# Shaping a minibinder for a bacterial KTSC domain-containing protein

Target, the KTSC domain-containing protein: MQRRHTDVYVSRSERYAIGIEEVGGSFYVSFPVSNSLCDYEEFYTITAAQFAAFRANPAAALPFVNACRRHEHDDLLVYPPGSQRGIPS

Starting binder: GLSREEKIRLIKELFRFEIELAMGMFPGMSEEEIEEIARRNFEKRMRESPGGDVDLLLEAFERIIRLQERAYPDKPEVVRRLRERYDDIKRRAQ

Folding the sequences together gives this model.
């Protein structure tokens, strides 16, 4: 079974990942979320320029990741949120 | 109580139930992604039910089904089917 999303950088301390969606060739940021039903991840599409910048300096990704956590970039979500949207964990 | 084989069948049915829950939560995801989410969460529930304790596992799933009933008031057919399947699983475990 081939994964669609492949992490190329993981920040364990800040709990997010940066990676490549291998089928479409797009780039993403992801982080774990949890609701009372399950644990999963939110994935956000980013540009090639963002991917290159964040790979070169992971600390630069953190403001963007935190904005995603505040739901400021929902238009970038790969999977739209359902009624039981998880909270960043 | 249940035999070893009966417990194994029940655990497999509960894993399939986990898949149905994930399908309802993530309608845009592929079957492979759904199975991965379901497996990860089912493994977590198994770790939280030491020794494969069926009663603890059923208790965890009962809490989940109650939350599902509150979460999707606009999808009564889906919730009804999940409740019926869970109730059937629970009856066979007794």
């Amino acid at each position: 079974m081939q994964r669609r999303h492949t992490d190329v950088y993981v920040s364990r301390s800040e709990r997010y990942a940066i990676g490549i969606e291998e089928v479409g060739g797009s780039f993403y940021v992801s982080f774990p979320v949890s609701n009372s039903l399950c644990d999963y991840e939110e994935f956000y599409t980013i540009t090639a320029a963002q991917f290159a910048a964040f790979r070169a300096n992971p600390a630069a990704a953190l403001p963007f990741v935190n904005a995603c956590r505040r739901h400021e970039h929902d238009d970038l979500l790969v999977y739209p949120p359902g009624s039981q949207r998880g909270i960043p964990s | 109580g249940l035999s070893r084989e009966e417990k194994i069948r029940l655990i497999k049915e509960l894993f399939r139930f986990e898949i149905e829950l994930a399908m309802g939560m993530f309608p845009g995801m592929s079957e492979e992604e759904i199975e991965e989410i379901a497996r990860r969460n089912f493994e977590k529930r198994m770790r939280e039910s030491p020794g494969g304790d069926v009663d603890l596992l059923l208790e965890a799933f009962e809490r989940i089904i109650r939350l599902q009933e509150r979460a999707y008031p606009d999808k009564p057919e889906v919730v009804r089917r999940l409740r019926e399947r869970y109730d059937d699983i629970k009856r066979r475990a007794q």

Every structure and ranking here comes from computed predictions of the interface, not from measurements.

## The target strand around L37 and D39

What happens when the starting binder takes E36L and K44L in helix 2?

Prediction: The design ranks far lower, and its placement on the target is uncertain. Binder E36 has no stable contact, whereas K44 forms a salt bridge with target D39. Leucine cannot pair with that charge, making K44L the likelier cause.

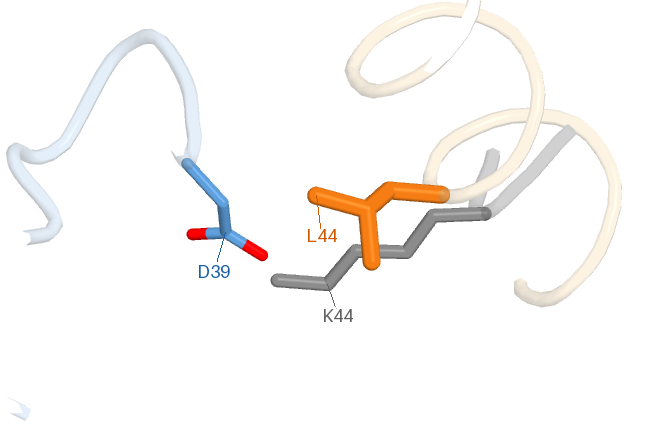
K44L, overlaid on the earlier pose near target D39, with the old side chain gray, the new one orange and target residues blue. These views use one predicted model apiece and draw its polar contacts as dashes; a bond that most other predictions lack is treated as absent in the text.

How does M25F in helix 1 fare?

Prediction: It ranks higher and becomes the current lead. Methionine lies against target L37 and C38, while phenylalanine meets L37 and Q84. The binder shifts, bringing its L21 against target L37 and letting its Q68 hydrogen-bond to target S36. The gain may reflect this new fit as much as the ring itself.

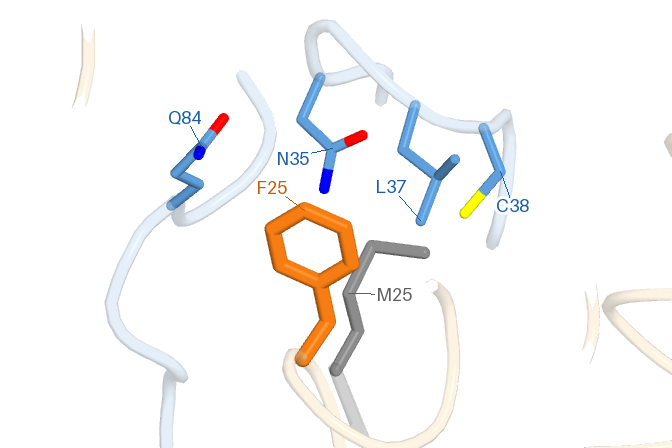
M25F among target N35, L37, C38 and Q84.

## Helix 2 and the target's N-terminus

What does E33M in helix 2 do?

Prediction: The ranking falls far below the current lead's, with no reliable binding arrangement. Binder E33 hydrogen-bonds to target Y79 and the backbone of target R3. Methionine cannot replace these bonds, which this version of the binder appears to need.

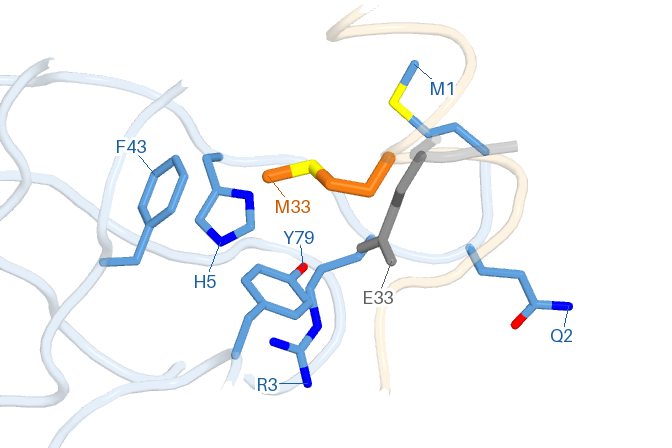
E33M near target R3, H5, F43 and Y79.

What about E32T with K44S, in the same helix?

Prediction: This pair ranks far lower and cannot be placed with confidence. Binder E32 only grazes target Q2, so suspicion falls on K44S: short, neutral serine cannot keep the salt bridge to target D39.

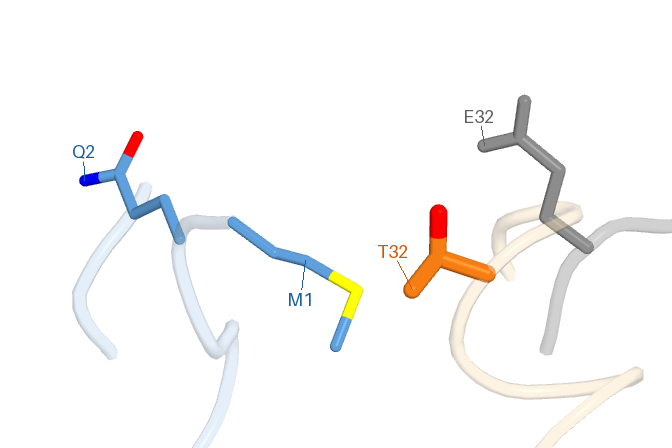
E32T beside target M1 and Q2.

## Helix 1 and the loop that follows

How does the binder respond to F25R, F26Y, R40A and Y72F together?

Prediction: It ranks far lower, leaving the complex uncertain. F25R puts a charge where a ring meets target L37, and F26Y adds a hydroxyl to the loop ring against target C38 and Y40. R40A removes helix 2's salt bridge to target E41. Y72F, after helix 3, drops the hydroxyl of a residue hydrogen-bonded to target S83 and Q84. Any of these could contribute.

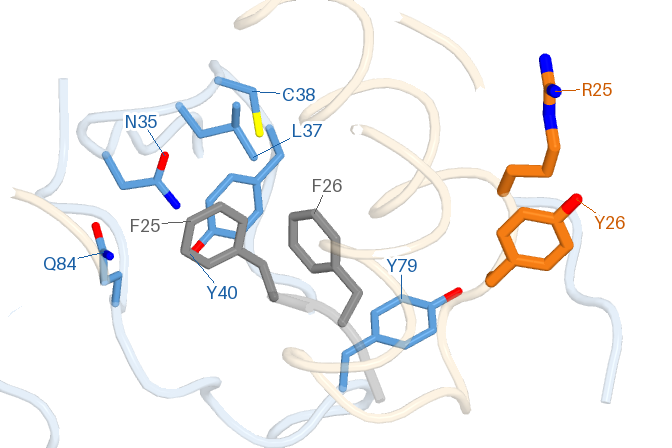
F25R and F26Y, overlaid on the earlier pose near target L37, C38, Y40 and Q84.

What follows from F25L plus the loop mutation M29Q?

Prediction: The design ranks lower. Binder L25 keeps target L37 but does not reach Q84, while binder Q29 still lies against target Y79. The pose moves, losing hydrogen bonds to target S36 and Q84. That may explain the drop, though neither mutation is isolated.

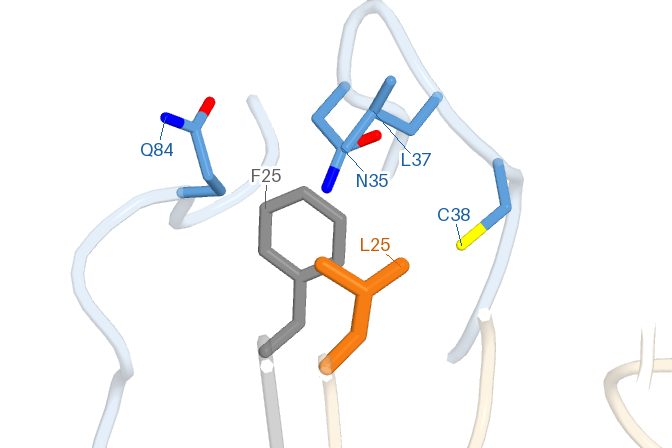
F25L with target N35, L37, C38 and Q84.

Where does M29R land when paired with E31K in helix 2?

Prediction: It ranks higher, and both mutations join the current lead. Binder R29 keeps the contact with target Y79 and adds a hydrogen bond to the backbone of target E41. Arginine suits both jobs, with a long stem and a hydrogen-donating tip. Binder position 31 makes no lasting contact either way, so M29R is the more plausible contributor.

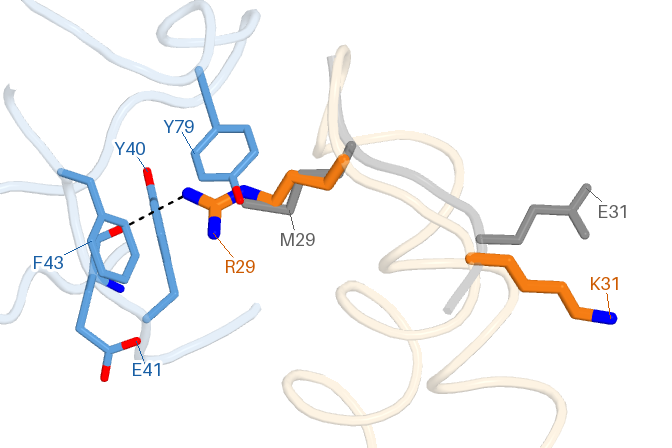
M29R and E31K, with target Y40, E41, F43 and Y79.

What if F25L and F26M accompany I37L in helix 2 and L67M in helix 3?

Prediction: The result ranks far lower. Binder position 25 loses target N35, L37 and Y40, keeping only Q84, and binder position 26 loses target C38. The other two mutated positions keep their partners. Removing both rings probably leaves this patch less well covered.

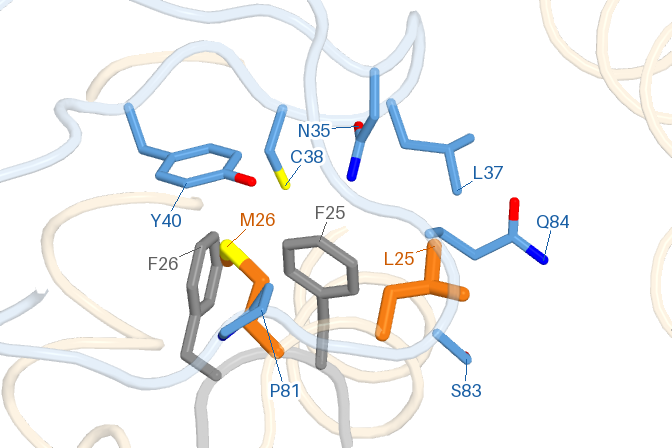
F25L and F26M near target N35, L37, C38, Y40 and Q84.

How does L10I in helix 1 compare?

Prediction: It ranks about level and is not kept. Neither side chain holds a contact with the target, and binder L21 slips off target L37 at no evident cost.

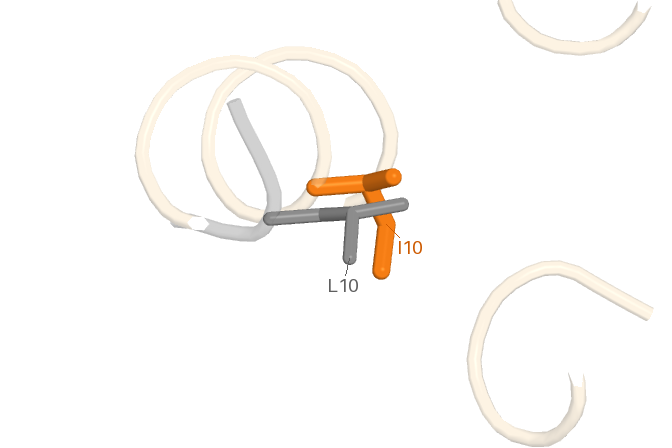
L10I, with no target residue close enough to draw.

## Along helix 2 and its preceding loop

What does E32T do alone?

Prediction: The ranking is essentially unchanged, and the current lead stays. Losing the contact with target Q2 seems unimportant, which supports K44S as the cause of the earlier pair's fall.

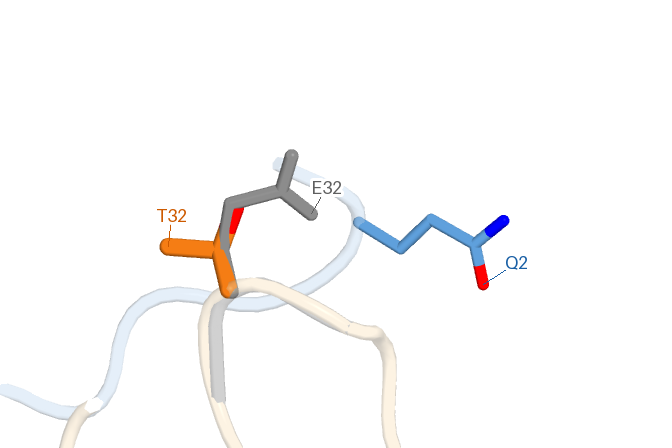
E32T beside target Q2.

And S30Y, in the loop?

Prediction: This design ranks far lower. Serine rests against target Q2, whereas tyrosine meets target R4. Binder P27 loses target G82, and binder G28 loses its backbone hydrogen bond to target R3, suggesting that the bulky ring unseats the loop.

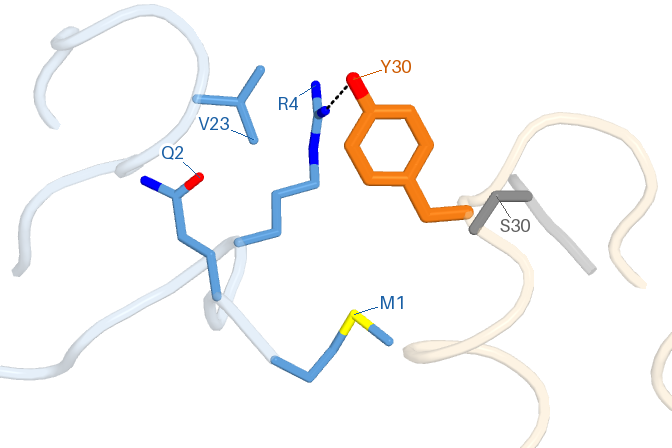
S30Y among target M1, Q2, R4 and V23.

What comes of reversing a charge with E33K?

Prediction: The design ranks far below the current lead. Lysine gains a salt bridge to target E41 but gives up the hydrogen bonds to target R3 and Y79. The binder shifts and sheds loop contacts, and the new charge pair apparently cannot compensate.

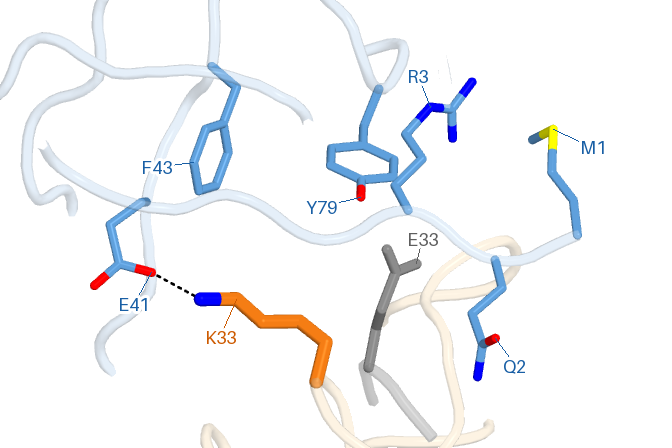
E33K near target R3, E41, F43 and Y79.

How do F26Y and helix 2's N41E fare together?

Prediction: They rank far lower, with no dependable pose. Binder N41 sits against target C38 and D39 and hydrogen-bonds to the D39 backbone. Glutamate would bring a negative charge beside that aspartate, a plausible conflict, though the added hydroxyl of binder Y26 may also matter.

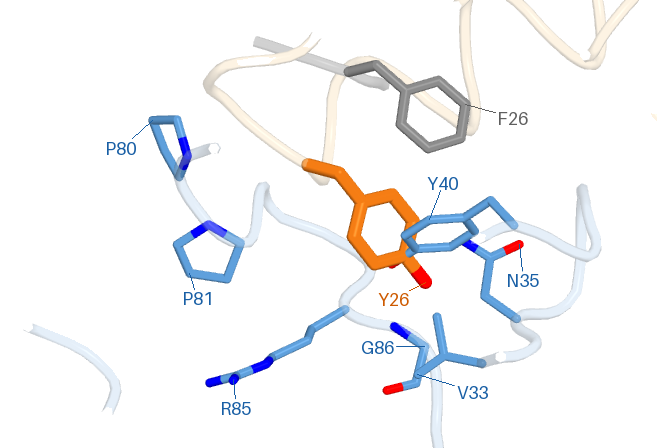
F26Y, overlaid on the earlier pose near target N35, Y40, P80 and P81.

## The surfaces facing target L37 and Y79

What is the effect of F15L and E18M in helix 1?

Prediction: The design ranks higher and takes over as the current lead. Binder E18 only brushes target L37 and C38, while M18 settles against L37. A nonpolar neighbor plausibly suits that leucine better than a carboxylate does. Binder position 15 has no stable target contact, though an indirect effect remains possible.

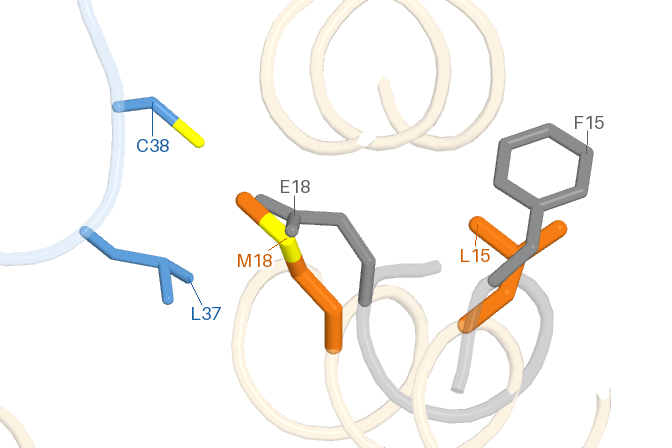
E18M and F15L, with target L37 and C38.

What happens when F25M and E33M come with I65V and Q68M in helix 3?

Prediction: The combination ranks higher, and all four enter the current lead. Binder M33 trades hydrogen bonds for contact with the rings of target H5, F43 and Y79, natural partners for methionine. Binder M68 likewise gives up bonds to target S36 and Q84 to meet L37. Binder M25 returns to target L37 and C38, while binder V65 makes no lasting contact. Since E33M alone ranks far lower on an earlier lead, its effect seems to depend on the surrounding sequence, and no single mutation can take the credit.

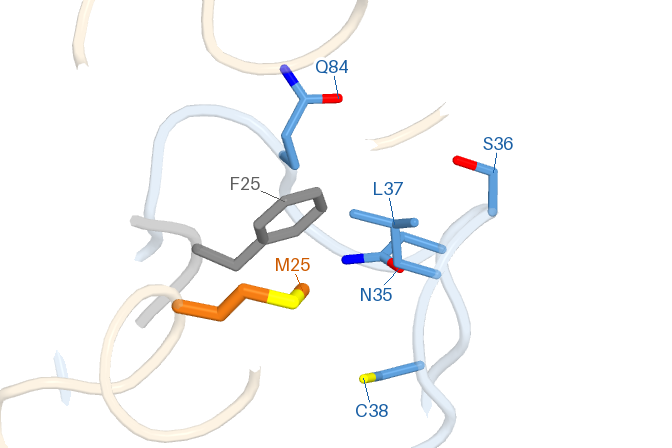
F25M among target N35, S36, L37, C38 and Q84.

Where do M25Q and the loop mutations R29H, P50G and D74E leave the design?

Prediction: It ranks far lower. Polar Q25 lets go of target L37 and C38, and the shorter H29 keeps target Y79 but loses the bond to target E41. Binder position 50 remains out of contact, and E74 only skims target S83, so the first two mutations are the likelier causes.

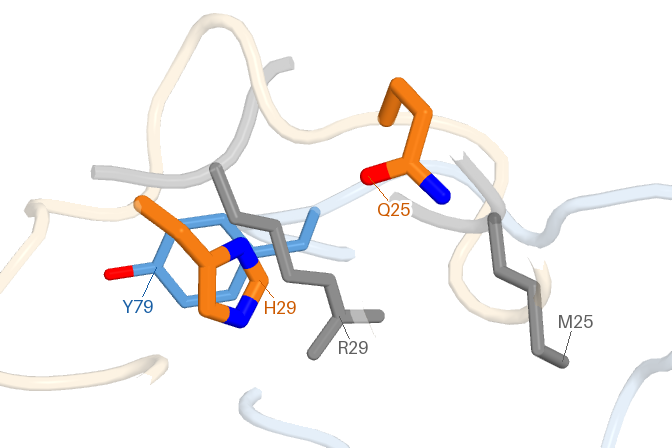
M25Q and R29H near target Y79, with the old binder overlaid on the new pose.

What about L15F, R29Q, K31E and M68A?

Prediction: Together they rank far lower. Binder Q29 lacks the bond to the target E41 backbone, and the small A68 hardly reaches target L37. Binder positions 15 and 31 make little or no contact, which points toward those two losses without separating them.

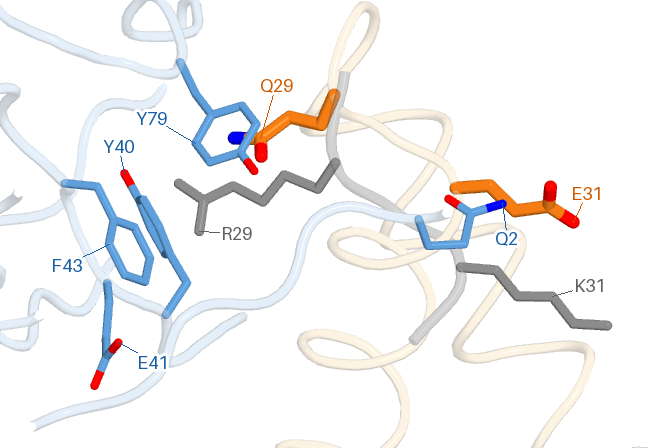
R29Q and K31E, with target Q2, E41 and Y79.

What does R29L do by itself?

Prediction: It ranks far lower and is not kept. Leucine still touches target Y79, but its side chain cannot hydrogen-bond to the target E41 backbone. This single mutation is the clearest sign that arginine's polar tip matters.

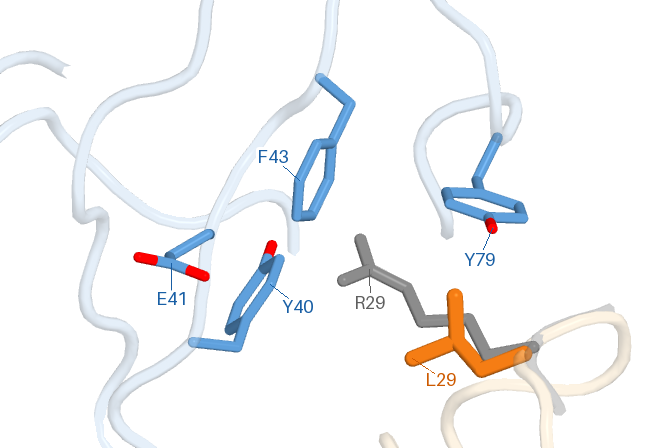
R29L near target Y40, E41, F43 and Y79.

## The whole interface

The best design combines F15L, E18M, M29R, E31K, E33M, I65V and Q68M, with position 25 back at methionine. It ranks far higher than the start, and its interface is predicted with confidence.

Final binder: GLSREEKIRLIKELLRFMIELAMGMFPGRSKEMIEEIARRNFEKRMRESPGGDVDLLLEAFERIVRLMERAYPDKPEVVRRLRERYDDIKRRAQ

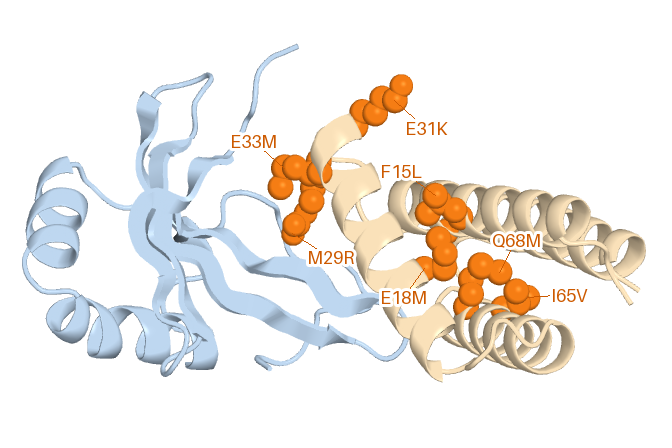
The final complex, with the target pale blue, the binder pale orange and side chains that differ from the start as orange spheres.

The predictions favor nonpolar cover over target L37, C38 and Y40, supplied by binder M25, F26, I37, L67, M68 and Y72. Position 25 suits methionine or phenylalanine, depending on its neighbors. Position 33 also depends on context: glutamate is favored in earlier leads, while methionine fits against target H5, F43 and Y79 in the final combination.

They also favor polar partners along the target strand. Arginine at binder position 29 reaches both target Y79 and the E41 backbone. Binder R40 and K44 pair with target E41 and D39, respectively, while binder N41 and R45 bond to the target backbone at D39 and L37. Nearby, the backbone of binder A71 holds target Q84.

The predictions disfavor leucine at binder position 29, tyrosine at 30 and lysine at 33. With less certainty, because these mutations come in groups, they also argue against polar residues or leucine at 25, replacing F26, an acid at 41 and losing the positive charge at 44.